The target is a J domain-containing protein from the alga Emiliania huxleyi, and the sequence here may be just one domain of it. The site is a largely helical surface where lysines and acidic residues lie among aromatic and aliphatic side chains. The binder is an antibody Fv.

Target sequence: YYDMMEVAPTAPYAEIKKGYKRMSLKVHPDKVMERADVDEDEASEAFRALKAAYDVLNDSQLRDVYDKFG

Starting design: VH: EVQLQQSGAELVKPGASVKLSCTASGFTLSDGQVHWVKQRPEQGLEWIGRIVPRKGKTRYDPKFQGKATITADTSSNSAYLQVSSLTSEDTAVYYCARENPLSPDENYWGQGTSVTVSS VL: DIQMTQTTSSLSASLGDRVTISCRASQDIQIFLNWYQQKPDGTVKLLIYYTDDLKSGVPSRFSGSGSGTDYSLTISNLEQEDVATYFCQQSLSPPYTFGGGTKLEIK

A model of the two together, with the target as the first chain:
Amino acid sequence: YYDMMEVAPTAPYAEIKKGYKRMSLKVHPDKVMERADVDEDEASEAFRALKAAYDVLNDSQLRDVYDKFG
Amino acid sequence: EVQLQQSGAELVKPGASVKLSCTASGFTLSDGQVHWVKQRPEQGLEWIGRIVPRKGKTRYDPKFQGKATITADTSSNSAYLQVSSLTSEDTAVYYCARENPLSPDENYWGQGTSVTVSS
Amino acid sequence: DIQMTQTTSSLSASLGDRVTISCRASQDIQIFLNWYQQKPDGTVKLLIYYTDDLKSGVPSRFSGSGSGTDYSLTISNLEQEDVATYFCQQSLSPPYTFGGGTKLEIK
Repeated sequence: YYDMMEVAPTAPYAEIKKGYKRMSLKVHPDKVMERADVDEDEASEAFRALKAAYDVLNDSQLRDVYDKFG
Repeated sequence: EVQLQQSGAELVKPGASVKLSCTASGFTLSDGQVHWVKQRPEQGLEWIGRIVPRKGKTRYDPKFQGKATITADTSSNSAYLQVSSLTSEDTAVYYCARENPLSPDENYWGQGTSVTVSS
Repeated sequence: DIQMTQTTSSLSASLGDRVTISCRASQDIQIFLNWYQQKPDGTVKLLIYYTDDLKSGVPSRFSGSGSGTDYSLTISNLEQEDVATYFCQQSLSPPYTFGGGTKLEIK
């Protein structure tokens, strides 16, 4: 998950949020439509995966579990 | 300087159509998306739809589907909103706004165009 | 469609005050929230994007916060020029709906 947001595993929540914002711009299916090299279905799948990772890393309990068990 | 210049006020009859323009200066419309927003007198903002000028692709709020038509002409750096079958419900100020999804700080609004529908 | 609700339609405060304007989404909008200022003359400007990113040129007394369905705009040290109507807008998925607006007046 940390790799998806390009942040360190020790990153504070503020850096995780910045990584989520930065990566969202690259994969949001409606906001990347002007790019010729982007497939909408692939963007949608990547965006859902990014959101799922963010939901884990931005929650203190879910992040703690993730850090212990992967 | 960067701006979106909208066409002038319109006074139109019920049943007619109107076509509003929005011209960019200081940036290229094809680098982003153009949105159109309606504001009825003493009311809030309503998103009508947007166009991706590079591809000509549009998206509309379903309640404006068939009522509004958004187009763009990249050669004139302009976007357009056509509102058809005008009624009193269409009396509003219409705004265009440019969003650059890769650089969200590059968000600019036009000054608005007043459309008045009267018999 | 995602419904955006601003339950406070108008707000009156004094110069130098700190005010908070609330915005609620009908579903999780994943921090995709913008704040706009509409001056009495009709001029509309973006203040904040992605919940808490301040647009260039906007005074630092404006700040945003929130997550999930609940978001807020805070204006500290109110100035006369802050008299305006403030709108939230979700930017997650079309239609990109707005809240009903909150009109701020200085008493």

All structures and outcomes here come from computational prediction, not measurement, and real binding may differ. Residues are numbered sequentially along each chain, not by an antibody scheme. H: and L: mark the binder's heavy and light chains, and target residues have no prefix. Each variant is made from and compared with the parent, the best design so far.

## Variant 1: CDR-L2

L:Y50 lies against K21 and L25, and its backbone hydrogen-bonds to K21. What does L:Y50→T do?

The predicted effect is positive, and this variant becomes the parent. Threonine keeps the backbone bond and the contact with K21 but no longer reaches L25. The ring is evidently dispensable, and a compact, uncharged side chain may sit more easily against this helix, though the contacts alone do not explain the gain.

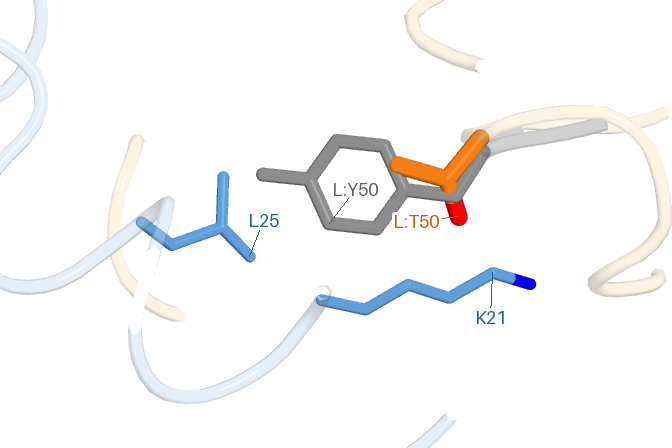
L:Y50→T beside K21 and L25, with the old side chain in gray, the new one in orange and target residues in blue. The close-ups each come from a single predicted structure, whose polar contacts are dashed; the discussion ignores those that don't recur across predictions.

## Variant 2: CDR-L1 and CDR-L3

L:F32 rests against S24, H28 and F47, while L:S91 only grazes H28 and K31. How does L:F32→D + L:S91→G fare?

The pair is predicted to be severely damaging, and the model cannot place the binder reliably. Aspartate probably pays to shed water in a spot suited to an aromatic ring, and glycine may loosen CDR-L3. Their shares of the loss cannot be separated.

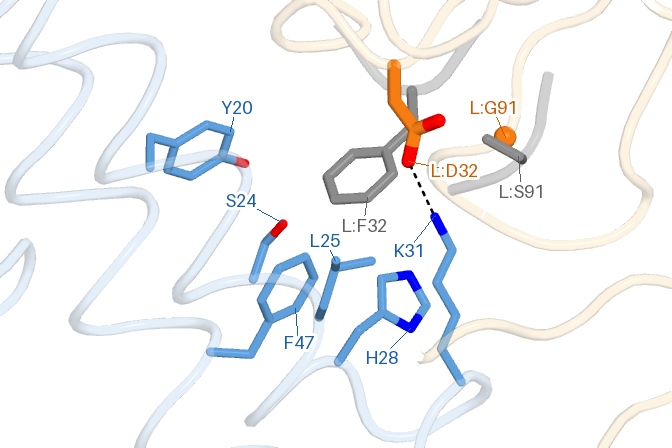
L:F32→D + L:S91→G, shown with Y20, S24, L25, H28, K31 and F47.

## Variant 3: around F47

Both L:F32 and L:L92 touch F47, and the backbone of L:L92 hydrogen-bonds to H28. What follows from L:F32→P + L:L92→D?

This is a far poorer predicted binder, with no trustworthy docked arrangement. Both edits take hydrophobic bulk away from F47, which is a plausible cause. Proline could also distort CDR-L1, and aspartate brings charge to a nonpolar contact.

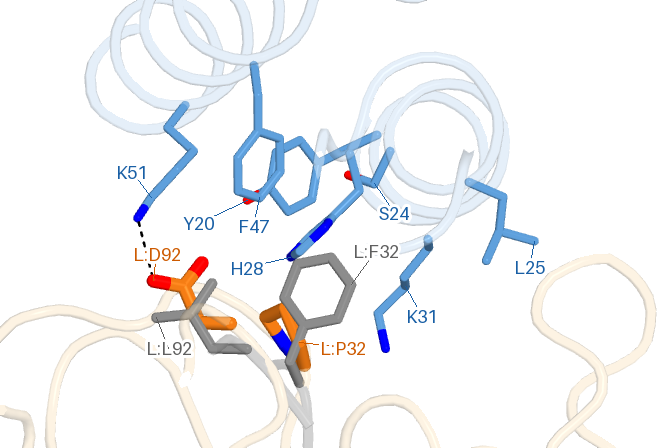
L:F32→P + L:L92→D, shown with Y20, S24, L25, H28, K31, F47 and K51.

## Variant 4: CDR-H2 and CDR-L2

H:R50 forms a salt bridge with D30, and L:D52 pairs with K17 and K21. What happens with H:R50→N + L:D52→L?

The predicted effect is strongly negative, and the binder's position becomes uncertain. Neither replacement is charged, so the likely cause is lost charge pairing in separate parts of the site. This variant cannot say which loss matters more.

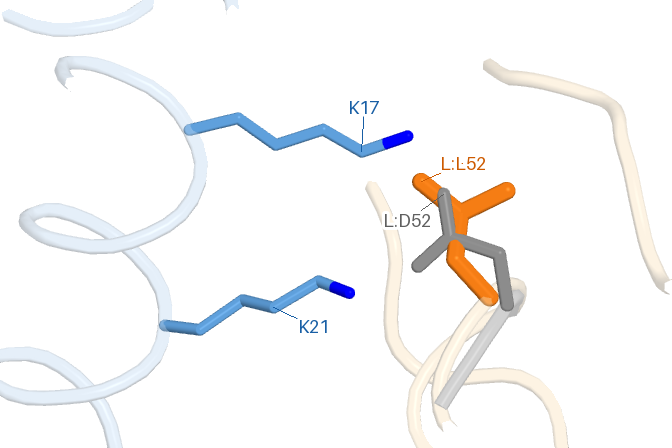
L:D52→L near K17 and K21, with the variant laid onto the earlier design's pose.

## Variant 5: CDR-L1 and CDR-L2

L:F32 meets S24, H28 and F47, and L:D52 bridges to K17 and K21. How does the design respond to L:F32→L + L:D52→T?

These edits are predicted to be highly deleterious, leaving no dependable model of the complex. Leucine is hydrophobic but lacks a flat ring, and threonine is polar but lacks charge. Keeping only the general character of these residues seems insufficient, although either edit could account for most of the loss.

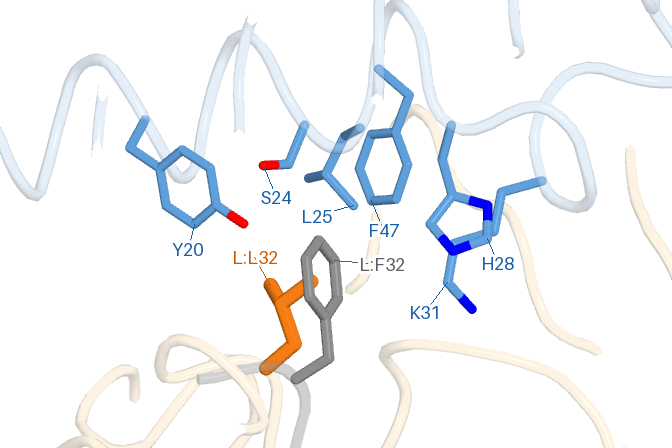
L:F32→L among Y20, S24, L25, H28, K31 and F47.

## Variant 6: CDR-H2

H:K55 hydrogen-bonds to the backbone of M33 and R35 and leans on M33 and E34. What is the effect of H:K55→Q?

The edit is predicted to be neutral, so the parent stays. Glutamine retains only the bond to the M33 backbone. A long hydrogen-bond donor appears to be enough here, with or without a positive charge.

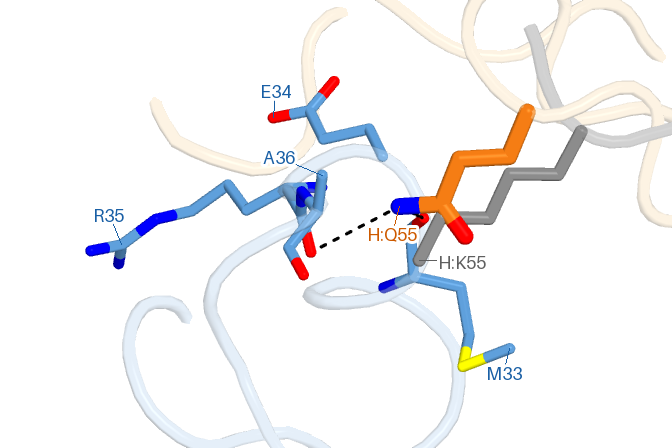
H:K55→Q beside M33, E34, R35 and A36.

## Variant 7: CDR-H2 and CDR-H3

H:V52 touches M33 and E34, and H:P104 touches L25. What comes of H:V52→L + H:P104→V?

The pair is predicted to be tolerated, with no gain, and is not kept. H:L52 still meets M33, while H:V104 makes no lasting contact. H:K55 and H:P101 also slip off E34, and L:F32 off H28. That so much can go with little effect suggests these particular contacts contribute only modestly.

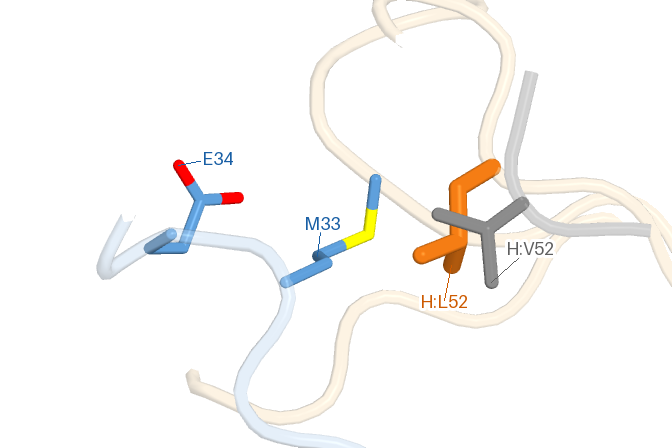
H:V52→L next to M33 and E34.

## Variant 8: CDR-H1

H:D31 has no consistent contact with the target. Does H:D31→E change anything?

It is predicted to be harmless but no improvement, and the parent is unchanged. The longer side chain just brushes E34, and the backbone of neighbouring H:G32 gains a hydrogen bond to that residue. Any benefit from the bond may be offset by bringing like charges together, or the position may simply be too peripheral to matter.

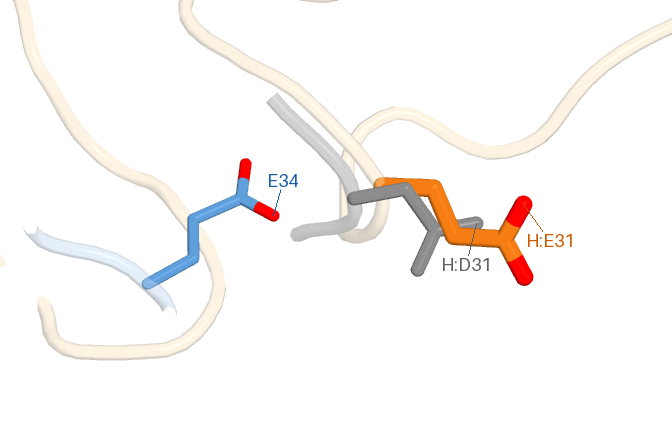
H:D31→E near E34.

## Variant 9: CDR-H1 and CDR-L2

H:D31 stands clear of the target, while L:T50 touches K21 and bonds to it through the backbone. What about H:D31→N + L:T50→I?

The predicted effect is negligible, and neither edit is carried forward. H:N31 only skims E34. L:I50 keeps the K21 contacts and also reaches L25. Isoleucine is branched like threonine and may fit similarly, which would mean that the threonine hydroxyl is not essential.

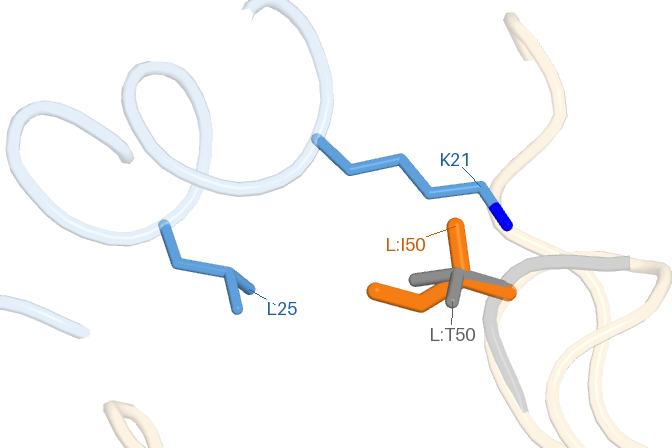
L:T50→I beside K21 and L25.

## Variant 10: CDR-L2

L:T50 sits against K21, with a backbone hydrogen bond to it. How does L:T50→D fare next to this lysine?

It is predicted to be very harmful, and the model no longer settles on a binding mode. A nearby lysine does not guarantee a useful salt bridge. The carboxylate may be partly buried against the nonpolar stem of K21, or may crowd the charges of L:D52 and L:D53. As the only edit, it accounts for the loss.

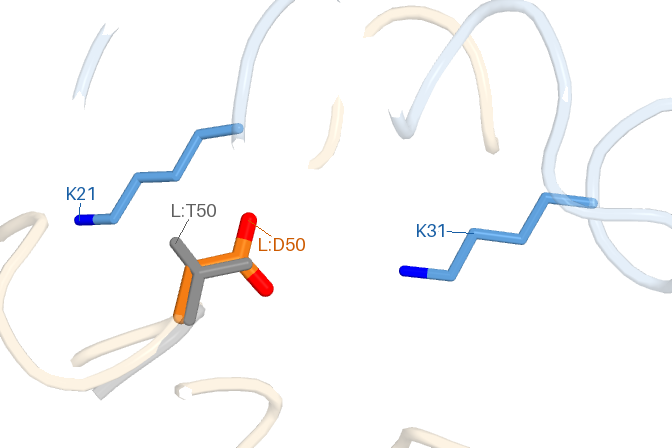
L:T50→D, shown with K21 and K31.

## Variant 11: opposite D30 and K21

In the parent, H:R59 forms a salt bridge with D30, and L:D53 forms one with K21. What results from H:R59→I + L:D53→A?

The variant is a much poorer predicted binder, and its placement on the target is unreliable. H:R50 and L:D52 remain available to the same target residues, yet apparently cannot compensate. As in variant 4, charge pairing seems important on at least one side of the site.

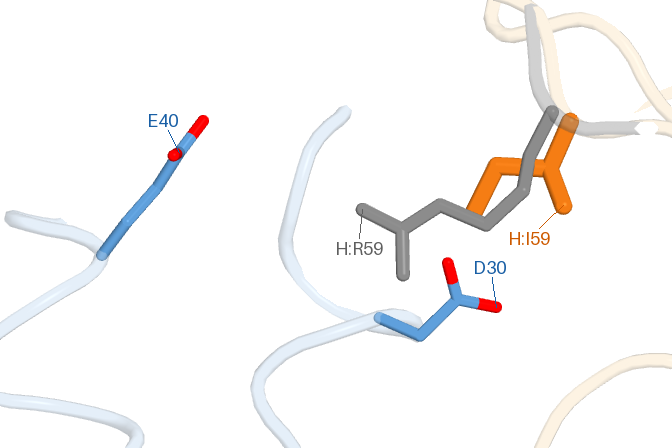
H:R59→I near D30 and E40.

## Variant 12: CDR-L2 and CDR-L3

L:T50 contacts K21, L:L92 contacts F47 and bonds to H28 through its backbone, and L:Y96 hydrogen-bonds to D30. What does L:T50→L + L:L92→G + L:Y96→S do?

Together they are predicted to be deleterious, so the parent stands. L:L50 preserves the K21 contacts. L:G92 keeps the bond to H28 but loses F47, and L:S96 falls short of D30. New contacts from L:Q30 to F47 and from L:F32 to K31 do not make up the difference. The shortened CDR-L3 side chains are the likelier cause, though no edit is isolated.

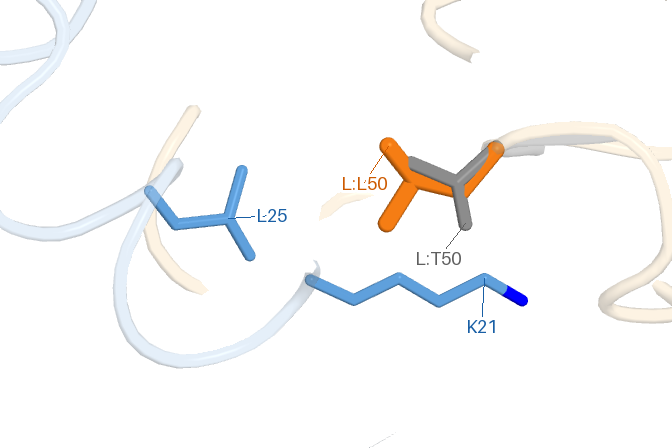
L:T50→L beside K21 and L25.

## Variant 13: CDR-H1 and CDR-L1

H:Q33 hydrogen-bonds to the backbone of D30, and L:I31 nestles among K17, Y20 and K21. What is expected of H:Q33→F + L:I31→F?

The combination is predicted to be advantageous and becomes the new parent. H:F33 gives up the hydrogen bond and lies across D30, K31 and E34. L:F31 keeps the old contacts and extends to Y54. Elsewhere, L:F32 gains L25 and K31, L:T50 gains L25, and H:K55 loses E34.

Charged side chains have nonpolar stems that a ring can cover while their tips stay free. Broader packing of this kind probably explains the gain, but neither phenylalanine can be credited alone.

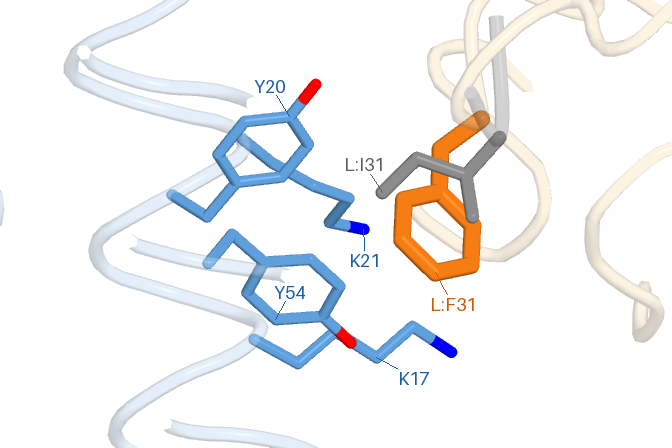
L:I31→F among K17, Y20, K21 and Y54.

## Variant 14: CDR-H2 and CDR-H3

H:K57 touches M33, H:N100 has no persistent target contact, and H:P101 touches K31. How does H:K57→I + H:N100→S + H:P101→A compare?

This is a better predicted binder, and all three edits pass to the parent. H:I57 keeps M33, a natural partner for a hydrophobic side chain. H:S100 hydrogen-bonds to E34, and H:A101 does so through its backbone while still touching K31. H:L102 moves from K26 to E34, H:V52 loses E34, and L:T50 loses its packing against K21.

Unlike proline, alanine has a backbone NH to offer a carboxylate. Better engagement of E34 is a plausible reason for the gain, though the edits are not tested separately.

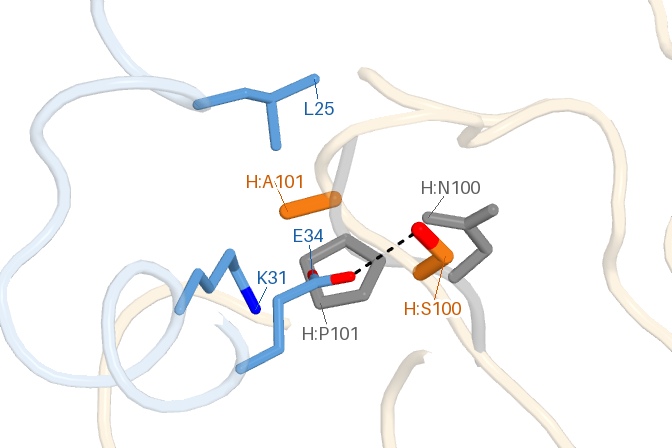
H:N100→S + H:P101→A, shown with L25, K31 and E34.

## Variant 15: CDR-H3

H:E99 forms a salt bridge with K31, and H:S100 hydrogen-bonds to E34. What happens with H:E99→V + H:S100→R?

The predicted effect is negative, and the edits are dropped. Both new side chains make only glancing contact with E34, and arginine forms no salt bridge with it. H:R54 gains a bond to the E34 backbone, but H:L102 shifts from E34 to L25 and K26, and H:P104 leaves L25. Losing the K31 pairing and disturbing the loop probably both contribute.

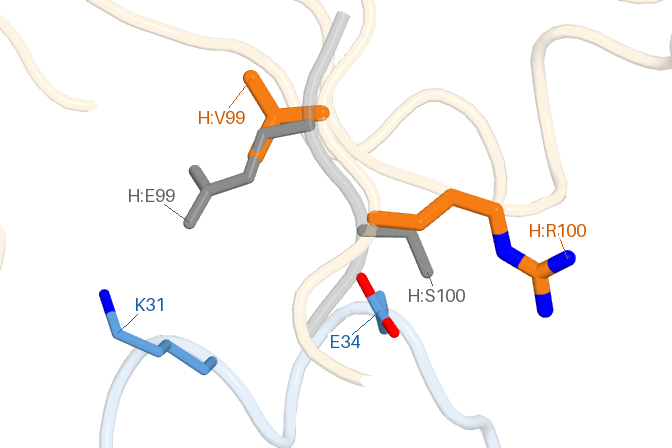
H:E99→V + H:S100→R near K31 and E34.

## Variant 16: CDR-L2

L:D52 forms salt bridges with K17 and K21. What does the similarly shaped amide in L:D52→N do?

The edit is predicted to be harmful and is not kept. Asparagine hydrogen-bonds to K21, but the salt bridges are gone. With shape nearly unchanged, the negative charge itself appears to matter. This fits variants 4 and 5, although their larger losses involve other edits too.

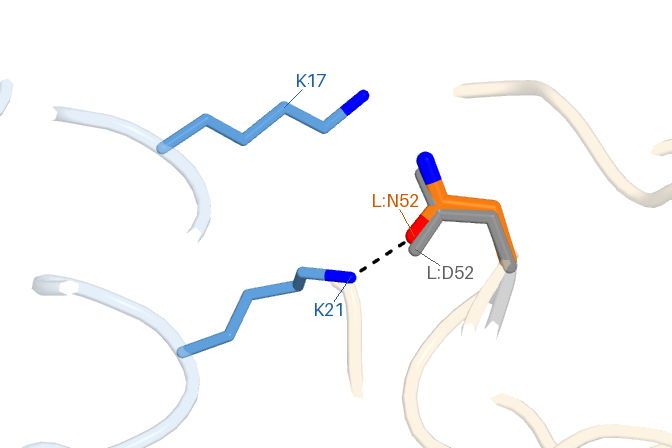
L:D52→N beside K17 and K21.

## Variant 17: CDR-H3, CDR-L1 and CDR-L2

H:L102 rests on E34 and R35. L:Q30 hydrogen-bonds to Y20 and touches K51, while L:T50 bonds to K21 through its backbone and touches L25. What follows from H:L102→F + L:Q30→N + L:T50→Y?

The set is predicted to be severely damaging, and the parent stays. H:F102 adds K26 and V32, and L:Y50 adds packing against K21, but the shorter L:N30 loses Y20 and H:P104 loses L25. The missing hydrogen bond and crowding by the rings may both count, and tyrosine is also the less favored choice in variant 1. The contacts do not fully explain so large a drop.

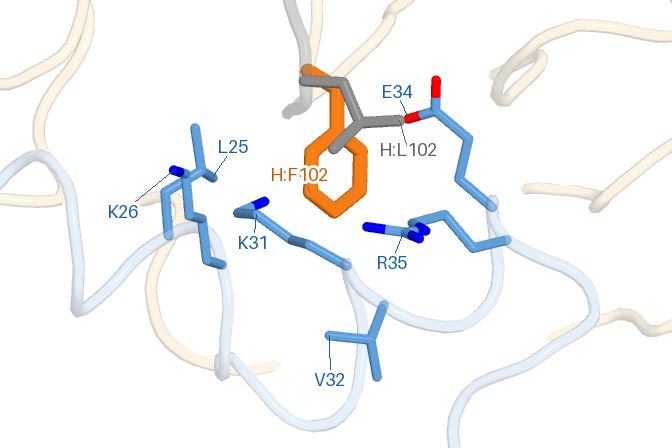
H:L102→F, shown with L25, K26, K31, V32, E34 and R35.

## The resulting design

The best design overall is variant 14, which carries H:Q33→F + H:K57→I + H:N100→S + H:P101→A + L:I31→F + L:Y50→T. It is a far better predicted binder than the starting design, and its modelled interface is moderately confident.

Final design: VH: EVQLQQSGAELVKPGASVKLSCTASGFTLSDGFVHWVKQRPEQGLEWIGRIVPRKGITRYDPKFQGKATITADTSSNSAYLQVSSLTSEDTAVYYCARESALSPDENYWGQGTSVTVSS VL: DIQMTQTTSSLSASLGDRVTISCRASQDIQFFLNWYQQKPDGTVKLLIYTTDDLKSGVPSRFSGSGSGTDYSLTISNLEQEDVATYFCQQSLSPPYTFGGGTKLEIK

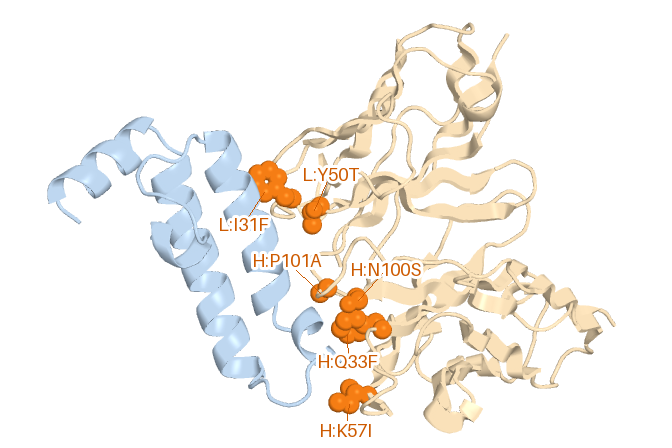
The whole final complex, with the target in pale blue, the binder in pale orange and side chains that differ from the start as orange spheres.

## What this target wants

The predictions favor well-placed charge pairs around a core of aromatic packing. The clearest requirement is an acid at L:52, facing K17 and K21. Evidence from combined edits also supports keeping L:D53 for K21, H:E99 for K31, and H:R50 and H:R59 for D30.

For packing, the favored designs have L:F32 and L:L92 around H28 and F47, L:F31 by Y20 and Y54, and H:F33 over K31, M33 and E34. Position L:50 suits a compact, uncharged, branched residue such as threonine. E34 is well served by a small donor at H:100 and a free backbone NH at H:101, with hydrophobic H:I57 against M33 nearby. L:Q30 and L:Y96 supply hydrogen bonds to Y20 and D30 that seem worth retaining, while H:31, H:52, H:55 and H:104 appear more forgiving.

The predictions argue against an acid at L:50, against neutralizing the salt bridges, and against stripping hydrophobic bulk from around F47. Neither an opposite charge nearby nor extra contact is enough by itself to improve predicted binding.